# Two arginines and an oily patch: a nanobody against a receiver domain

The target is a response regulator receiver protein from Pirellulaceae. Receiver domains are signalling switches, typically controlled by phosphorylation of an aspartate. The binder is a nanobody, numbered sequentially along the chain shown. All structures and outcomes here are computed; nothing was measured in an assay.

Target sequence: MTNRLTIAVIDNDESIRTALRRLLQASGYSVTTFASAEAFLQETVADGPDCLLLDMRLGGTTGLQLQQILLNADRSIPTVFLTSQQDHLSRQSAMQAGAFDVLRKPIDAEILLDSIHHALNHT

Starting nanobody: EVQLLESGGGLVQPGGSLRLSCAASGRTSNIRDMAWFRQAPGKERELVSEIWRNGDIYYADSVKGRFTISRDNSKNTLYLQMNSLKPEDTAVYYCNAWVWEDRTSKGYWGQGTLVTVSS

In silico complex, binder last:
């Protein structure tokens, strides 16, 4: 029995969640998707995902706010932020908050998979 | 661990040009993004230009059209070509790099190189 690493995707855009699920499943990951930070927080219990793909702009709780909530709860998860525009302030804020990477939409598959691979390498 | 060493600063007249270099050494294979910041006397450090791992480039409005950032990965060197220099460009220019470490990216800074634009 092979345990797959789990990637959680939080993005309010269903087409993005669907595309990312397909890409990541084809690459051998177990994938869960959430339309909001609140939905993620309510479902995550014991260990949670191995890596988090997190939309920068969420309706309620923002991606940066979610990162802070997880940090405050001692639930640090390697996080790759997804942004829809080149905004140096948002990127700097995410990096200073400890993000593993920040990627611009539309997501280049090779770049995303490389970021996830490095995020899952604990050494 | 990454070490950053800037060079190319100096004194130049308004309208002149300078090219800054930032040589990276150490564990350079994990470098993601690189940037130039500057700090004028009595001011906060500000982002001048940034080049992302995917090739995207940002310029501050105050330098657009005058400055060009570039990166030579074979030499692990970041460049800033500064043209049409103005007195308000006078500052210490810092190289910055974000490097993959553990579960985060860690920022590294060079020592800075002084650029003075004065008639």
């Amino acid at each position: 029995m092979t345990n797959r690493l789990t990637i959680a995707v939080i993005d309010n855009d269903e087409s993005i969640r669907t595309a990312l699920r397909r890409l990541l499943q084809a690459s051998g990951y177990s994938v869960t998707t959430f339309a909001s930070a609140e939905a993620f927080l309510q479902e995550t219990v014991a260990d949670g995902p191995d890596c988090l793909l997190l939309d920068m702009r969420l309706g309620g709780t923002t991606g940066l706010q979610l990162q802070q909530i997880l940090l405050n709860a001692d639930r640090s998860i390697p996080t790759v932020f997804l942004t829809s525009q080149q905004d140096h302030l948002s990127r700097q804020s995410a990096m200073q908050a400890g993000a593993f990477d920040v990627l611009r939409k539309p997501i280049d598959a090779e770049i995303l998979l490389d970021s996830i691979h490095h995020a899952l390498n604990h050494t | 661990e990454v070490q950053l060493l800037e060079s190319g600063g100096g004194l130049v007249q308004p309208g002149g040009s300078l090219r800054l270099s930032c040589a990276a050494s150490g564990r350079t294979s994990n470098i993601r993004d690189m940037a130039w910041f500057r700090q004028a006397p009595g001011k906060e450090r500000e982002l001048v230009s940034e080049i992302w791992r995917n090739g995207d480039i940002y310029y501050a409005d105050s330098v657009k059209g005058r400055f060009t950032i570039s990166r030579d990965n074979s030499k692990n060197t970041l460049y800033l070509q500064m043209n049409s220099l103005k007195p308000e460009d006078t500052a210490v220019y810092y190289c910055n790099a974000w490097v993959w470490e553990d579960r985060t990216s860690k920022g590294y800074w060079g020592q800075g190189t002084l650029v003075t634009v004065s008639s």

The site poses a mixed chemical problem. The target's R91 and R104 bring positive charge, and D101 sits nearby with negative charge. Between and around them lie oily side chains: M95, F100, V102, L103 and I111. A binder has to answer the charges without wasting the greasy surface, and a side chain that suits one neighbour may offend the next.

The starting nanobody met R91 with D33 and E50, and R104 with D56. Its R32 paired with D101 but also sat close to R91, a like charge. W98 and W100, in CDR3, covered the helix around M95 and the loop at F100.

## CDR1 and CDR2 over the R91 helix

The first step paired D33L in CDR1 with Y58S in CDR2, and was predicted to improve binding by a large margin. D33 had formed a salt bridge with the target's R91, while L33 only grazed Q92 and M95. Y58 had packed against H88 and hydrogen-bonded to it; S58 kept just the packing. The whole pose shifted, though. R32 moved out of R91's reach and onto F100, and W52 gained contact with M95 and V102. Relief of the clash between positive charges may have helped, but the two swaps were not tested apart. Both entered the working design.

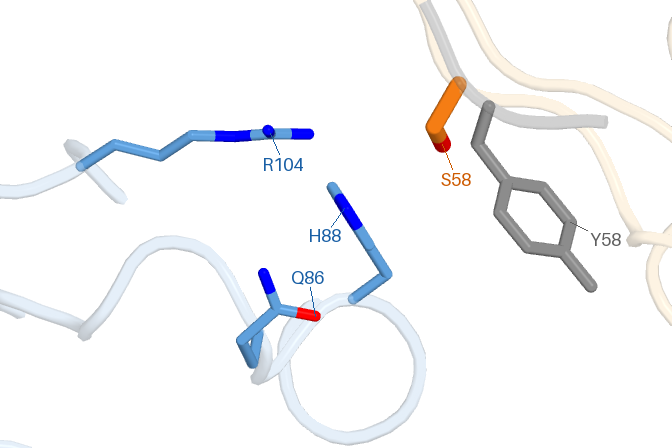
Close-up of Y58S near the target's Q86, H88 and R104, with the old side chain gray, the new one orange and the target's residues blue. In every panel, a dashed line is a polar contact in that particular model; some don't hold up in repeat predictions, and the text doesn't count them.

The next step combined R53A in CDR2 with W98N in CDR3. It was predicted to impair binding, so the working design stayed as it was. R53 had no steady contact with the target by then, and A53 had none either. W98 had packed on M95 and Q96 and hydrogen-bonded to Q92; N98 kept only the contact with M95. The smaller, polar side chain probably covered this helix less well, though the pair leaves each swap's share unsettled.

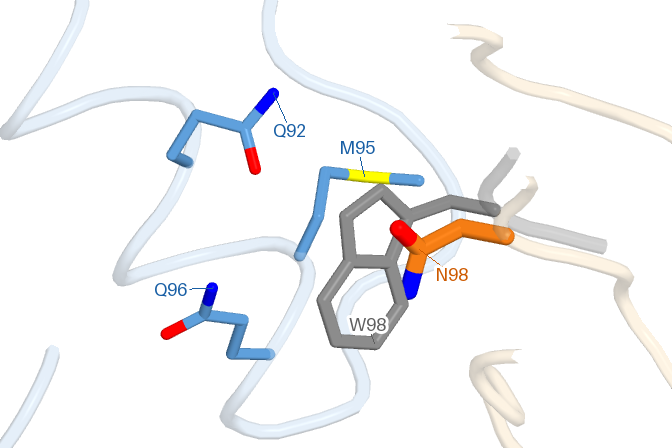
Close-up of W98N beside the target's Q92, M95 and Q96.

## The CDR3 tip at G98 and A99

S105N changed a single CDR3 residue, and the modelled interaction got much weaker. The swap was not kept. S105 had packed on the target's M95 and G98, and its side chain had hydrogen-bonded to the backbone of A99. N105 was modelled with all of those contacts intact, and L33 even gained packing on M95. The contacts therefore do not explain the size of the drop.

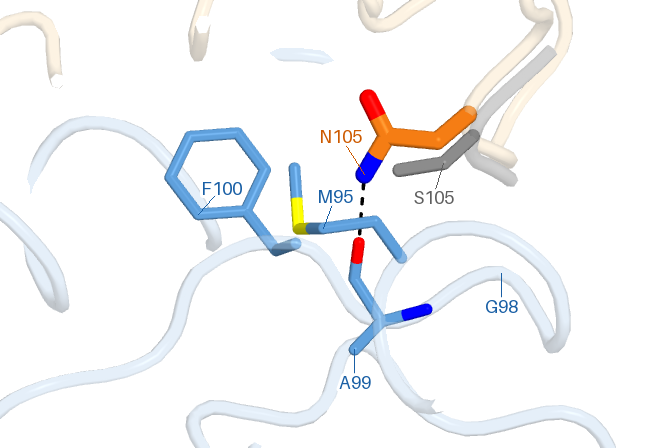
Close-up of S105N at the target's M95, G98, A99 and F100.

A35Y and T104H were tried together, and were expected to reduce affinity severely. The working design was again left alone. A35, in CDR1, had only brushed the target's Q92, and T104, in CDR3, had only brushed G98. Neither new side chain could be placed reliably in the model. Both are much bulkier than what they replaced, so crowding is a reasonable suspicion, but nothing shows which swap did the harm.

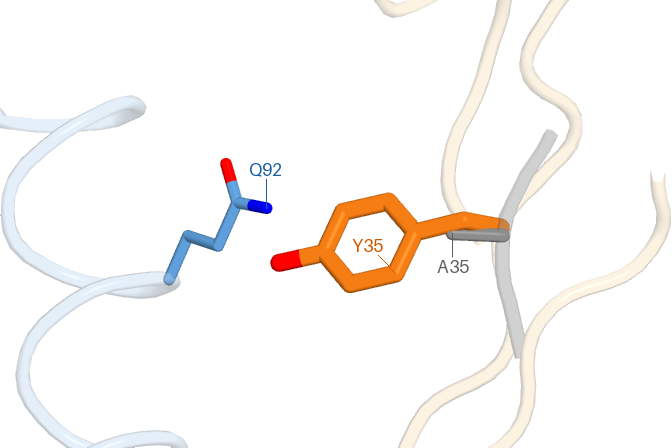
Close-up of A35Y near the target's Q92.

## Charge partners for D101, R91 and R104

R32K in CDR1 came with D56Y in CDR2, and this step was predicted to diminish binding greatly. Neither swap was carried forward. R32 had packed on the target's F100 and paired with D101, while D56 had formed salt bridges with both R91 and R104. The model gave no trustworthy position for K32 or Y56. K32 keeps the positive charge, whereas Y56 gives up a negative one facing two arginines. That loss is a plausible cause, though this step alone cannot separate it from R32K.

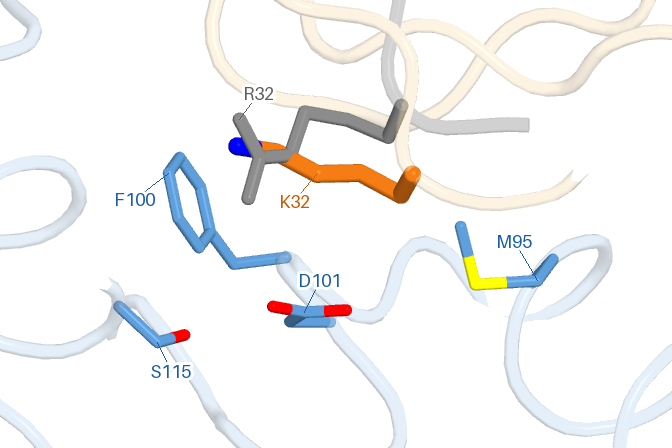
Close-up of R32K near the target's M95, F100, D101 and S115.

S58T and T104Q made up the following step, which was predicted to impair binding; the working design did not change. T58 held on to the target's H88, as S58 had, and added a hydrogen bond to R91. Q104 touched G98 as lightly as T104 had. On paper that is a small gain in contacts, so the contacts do not account for the poorer result.

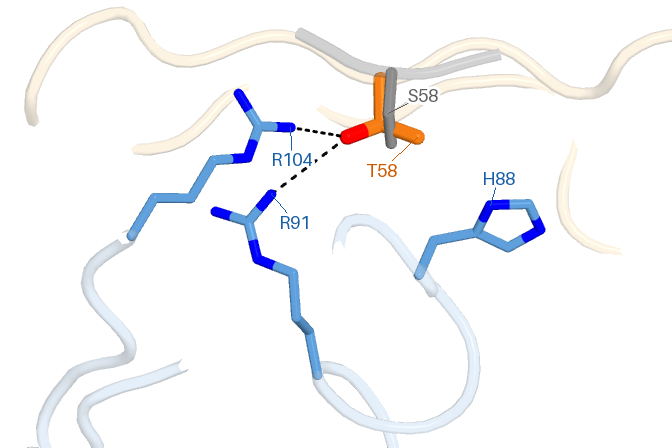
Close-up of S58T near the target's H88, R91 and R104.

## The middle of CDR1, against M95

L33F, made alone, left predicted binding about where it was, and L33 stayed in the working design. L33 had barely met the target's Q92 and M95, whereas F33 packed on R91, M95 and D101. Its neighbours rearranged around it: E50 lost its hydrogen bond to Q92, D56 lost its salt bridge with R91, and W52 gave up M95 for T83 and R104. The larger ring's gains may simply have been offset by those losses.

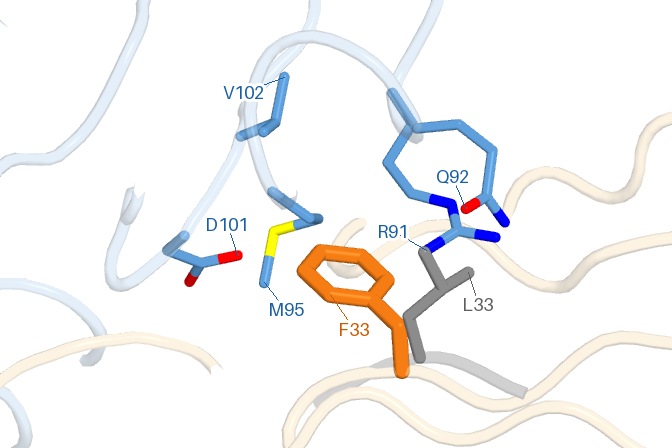
Close-up of L33F among the target's R91, Q92, M95, D101 and V102.

R103L and S105F, both in CDR3, were then swapped together. Binding was predicted to fall sharply, and neither was kept. R103 had packed on the target's T123, and S105 had rested on M95 and G98 while hydrogen-bonding to the backbone of A99. Neither replacement had a dependable modelled position. F105 cannot make that side-chain hydrogen bond, which may have contributed. It cannot be the whole story of this position, since N105 kept the bond and also fared badly.

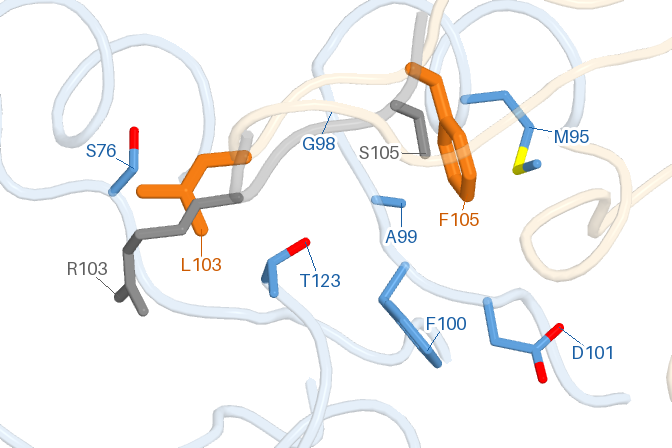
Close-up of S105F and R103L near the target's S76, M95, G98, A99, F100, D101 and T123.

R32S and A35R, both in CDR1, were expected to reduce affinity by a wide margin, and the working design was retained. S32 hydrogen-bonded to the backbone of the target's F100, but lost R32's packing there and its salt bridge with D101. R35 packed on H88 and hydrogen-bonded to Q92. Meanwhile E50 lost both its salt bridge with R91 and its hydrogen bond to Q92. Losing two charge pairs probably outweighed the new contacts, though the swaps' shares remain unknown.

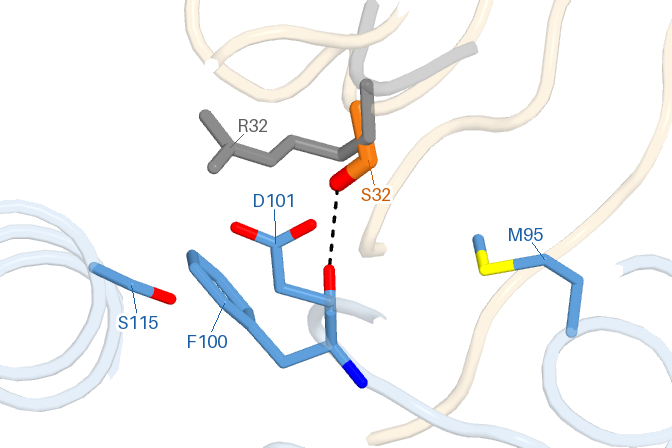
Close-up of R32S at the target's M95, F100, D101 and S115.

## The CDR3 edge from P78 to H122

W100Q and R103H changed two CDR3 residues, and the modelled interaction became far weaker. Both were left out of the working design. W100 had spread over the target's P78, A99, F100 and H122, and R103 had packed on T123. Neither Q100 nor H103 settled into a reliable position. Q100 lacks the broad aromatic surface that W100 offered to this group, a likely reason for the drop, but R103H may also have played a part.

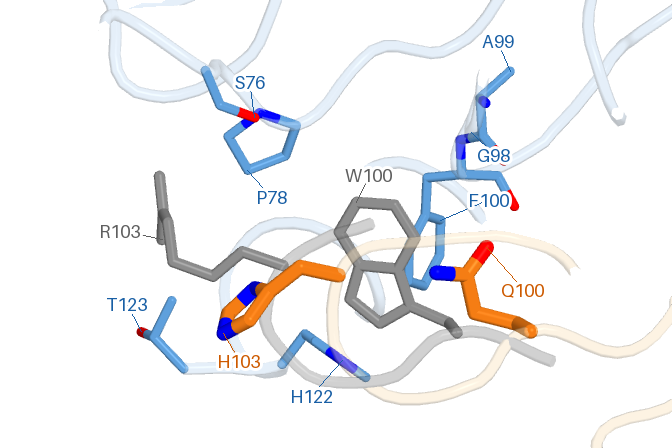
Close-up of W100Q and R103H near the target's S76, P78, G98, A99, F100, H122 and T123.

## CDR2 across R91 and R104

D56G, tested alone, was predicted to impair binding, and D56 remained. D56 had bridged the target's R91 and R104; G56, with no side chain to offer, made no steady contact. R32 picked up packing on M95, evidently too little to compensate. The simplest reading is that two arginines lost a negative partner.

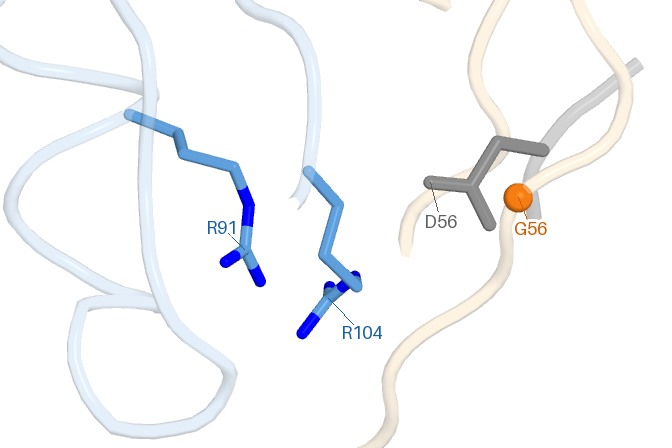
Close-up of D56G beside the target's R91 and R104.

W52F and S58D changed two CDR2 positions, and together they were predicted to boost binding. Both joined the working design. F52 still packed on the target's R91 and V102 but lost W52's contact with M95, which L33 took up. S58 had only packed on H88; D58 instead formed salt bridges with R91 and R104. E50 lost its own salt bridge with R91. A further negative charge beside two arginines is a likely source of the gain, though W52F was never tested without it.

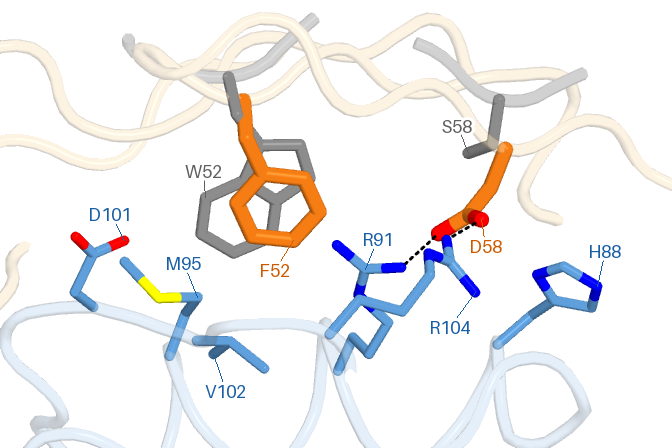
Close-up of W52F and S58D with the target's H88, R91, M95, D101, V102 and R104.

F52L in CDR2 and W98Q in CDR3 came next, and binding was predicted to suffer heavily. The working design kept F52 and W98. F52 had packed on the target's R91 and V102, and W98 on M95 and Q96 with a hydrogen bond to Q92. Neither new side chain could be placed with confidence. Both swaps removed an aromatic ring. The loss at W98 is a reasonable suspect, since W98N had also featured in a weaker pair, but the shares are unresolved.

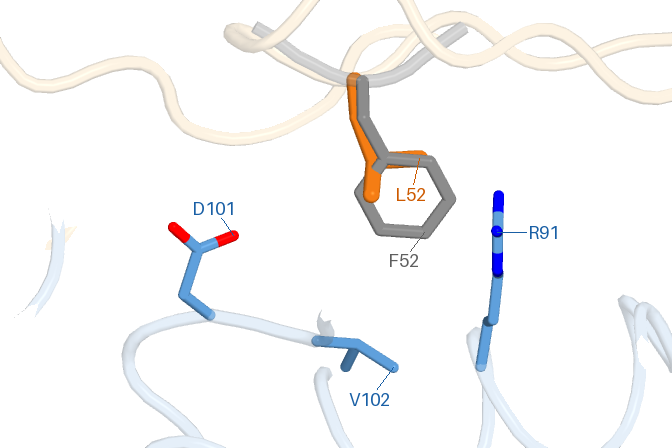
Close-up of F52L near the target's R91, D101 and V102.

## CDR2 along the D101 to L103 strand

N54H was a lone CDR2 swap, and it was predicted to improve binding, so H54 entered the working design. N54 had packed only on the target's I111. H54 kept that contact, added packing on L103, and hydrogen-bonded to D101 and to the backbone of V102. E50 also regained its salt bridge with R91. Histidine combines a ring with polar nitrogens, which probably suits a spot where oily and polar groups sit side by side.

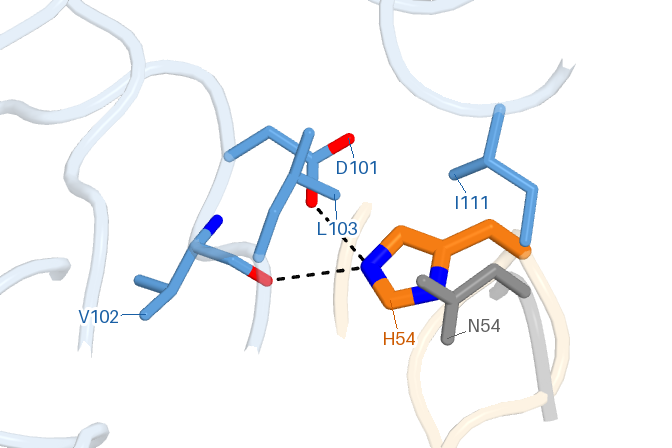
Close-up of N54H at the target's D101, V102, L103 and I111.

F52D, again a single swap, brought no real change in predicted binding, and F52 was retained. F52 had packed on the target's R91 and V102, while D52 only skimmed them. E50 gained packing on R91, but H54 lost its hydrogen bond to the V102 backbone and its packing on L103. A negative charge near R91 may have partly made up for the missing ring.

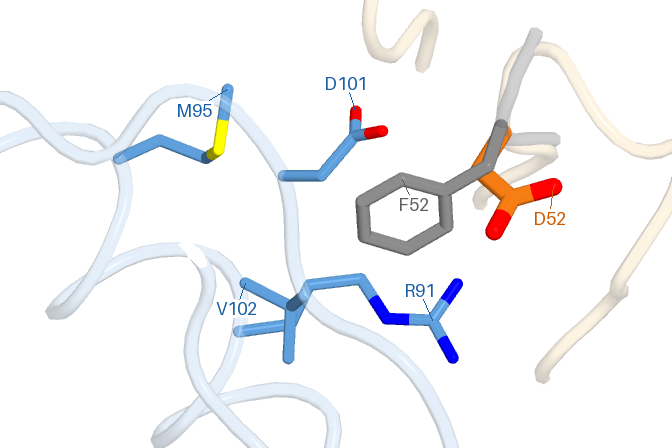
Close-up of F52D near the target's R91, M95, D101 and V102.

## The resulting nanobody

The best design overall was the one carrying N54H, before F52D was tried. It differs from the start by D33L, W52F, N54H and Y58D, and is predicted to bind far better than the starting nanobody.

Final sequence: EVQLLESGGGLVQPGGSLRLSCAASGRTSNIRLMAWFRQAPGKERELVSEIFRHGDIDYADSVKGRFTISRDNSKNTLYLQMNSLKPEDTAVYYCNAWVWEDRTSKGYWGQGTLVTVSS

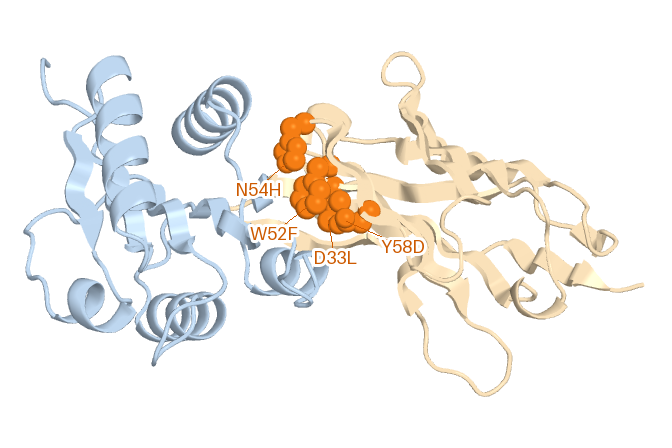
The whole final complex, with the target pale blue, the binder pale orange and the side chains that differ from the start shown as orange spheres.

## What this target wants from a binder

The predictions favor negative charge in CDR2 facing the target's R91 and R104. D56 has the clearest support, because removing it alone weakened the modelled interaction. D58 looks useful too, although it arrived with W52F. E50 adds a further partner for R91.

Near D101, they favor keeping R32, which pairs with that aspartate and packs on F100. Both attempts to replace it fared badly, but each came with a second swap. At position 54, a side chain that can hydrogen-bond and also pack, as H54 does, is favored over asparagine.

In CDR3, W98 over M95 and Q96 and W100 over P78, A99, F100 and H122 are best left as broad aromatics. Polar replacements appeared only in losing pairs, so that advice is likely rather than proven. S105 is best kept: N105 alone was strongly disfavored, for reasons the contacts do not reveal.

Positions 33 and 52 seem more forgiving. L33 and F33 came out level, as did F52 and D52, while F52L failed only alongside W98Q. Large side chains at position 35 are a risk, again judged only from pairs. The broader lesson is to check new contacts against what their neighbours lose: several swaps here gained a contact and still gained nothing in predicted binding.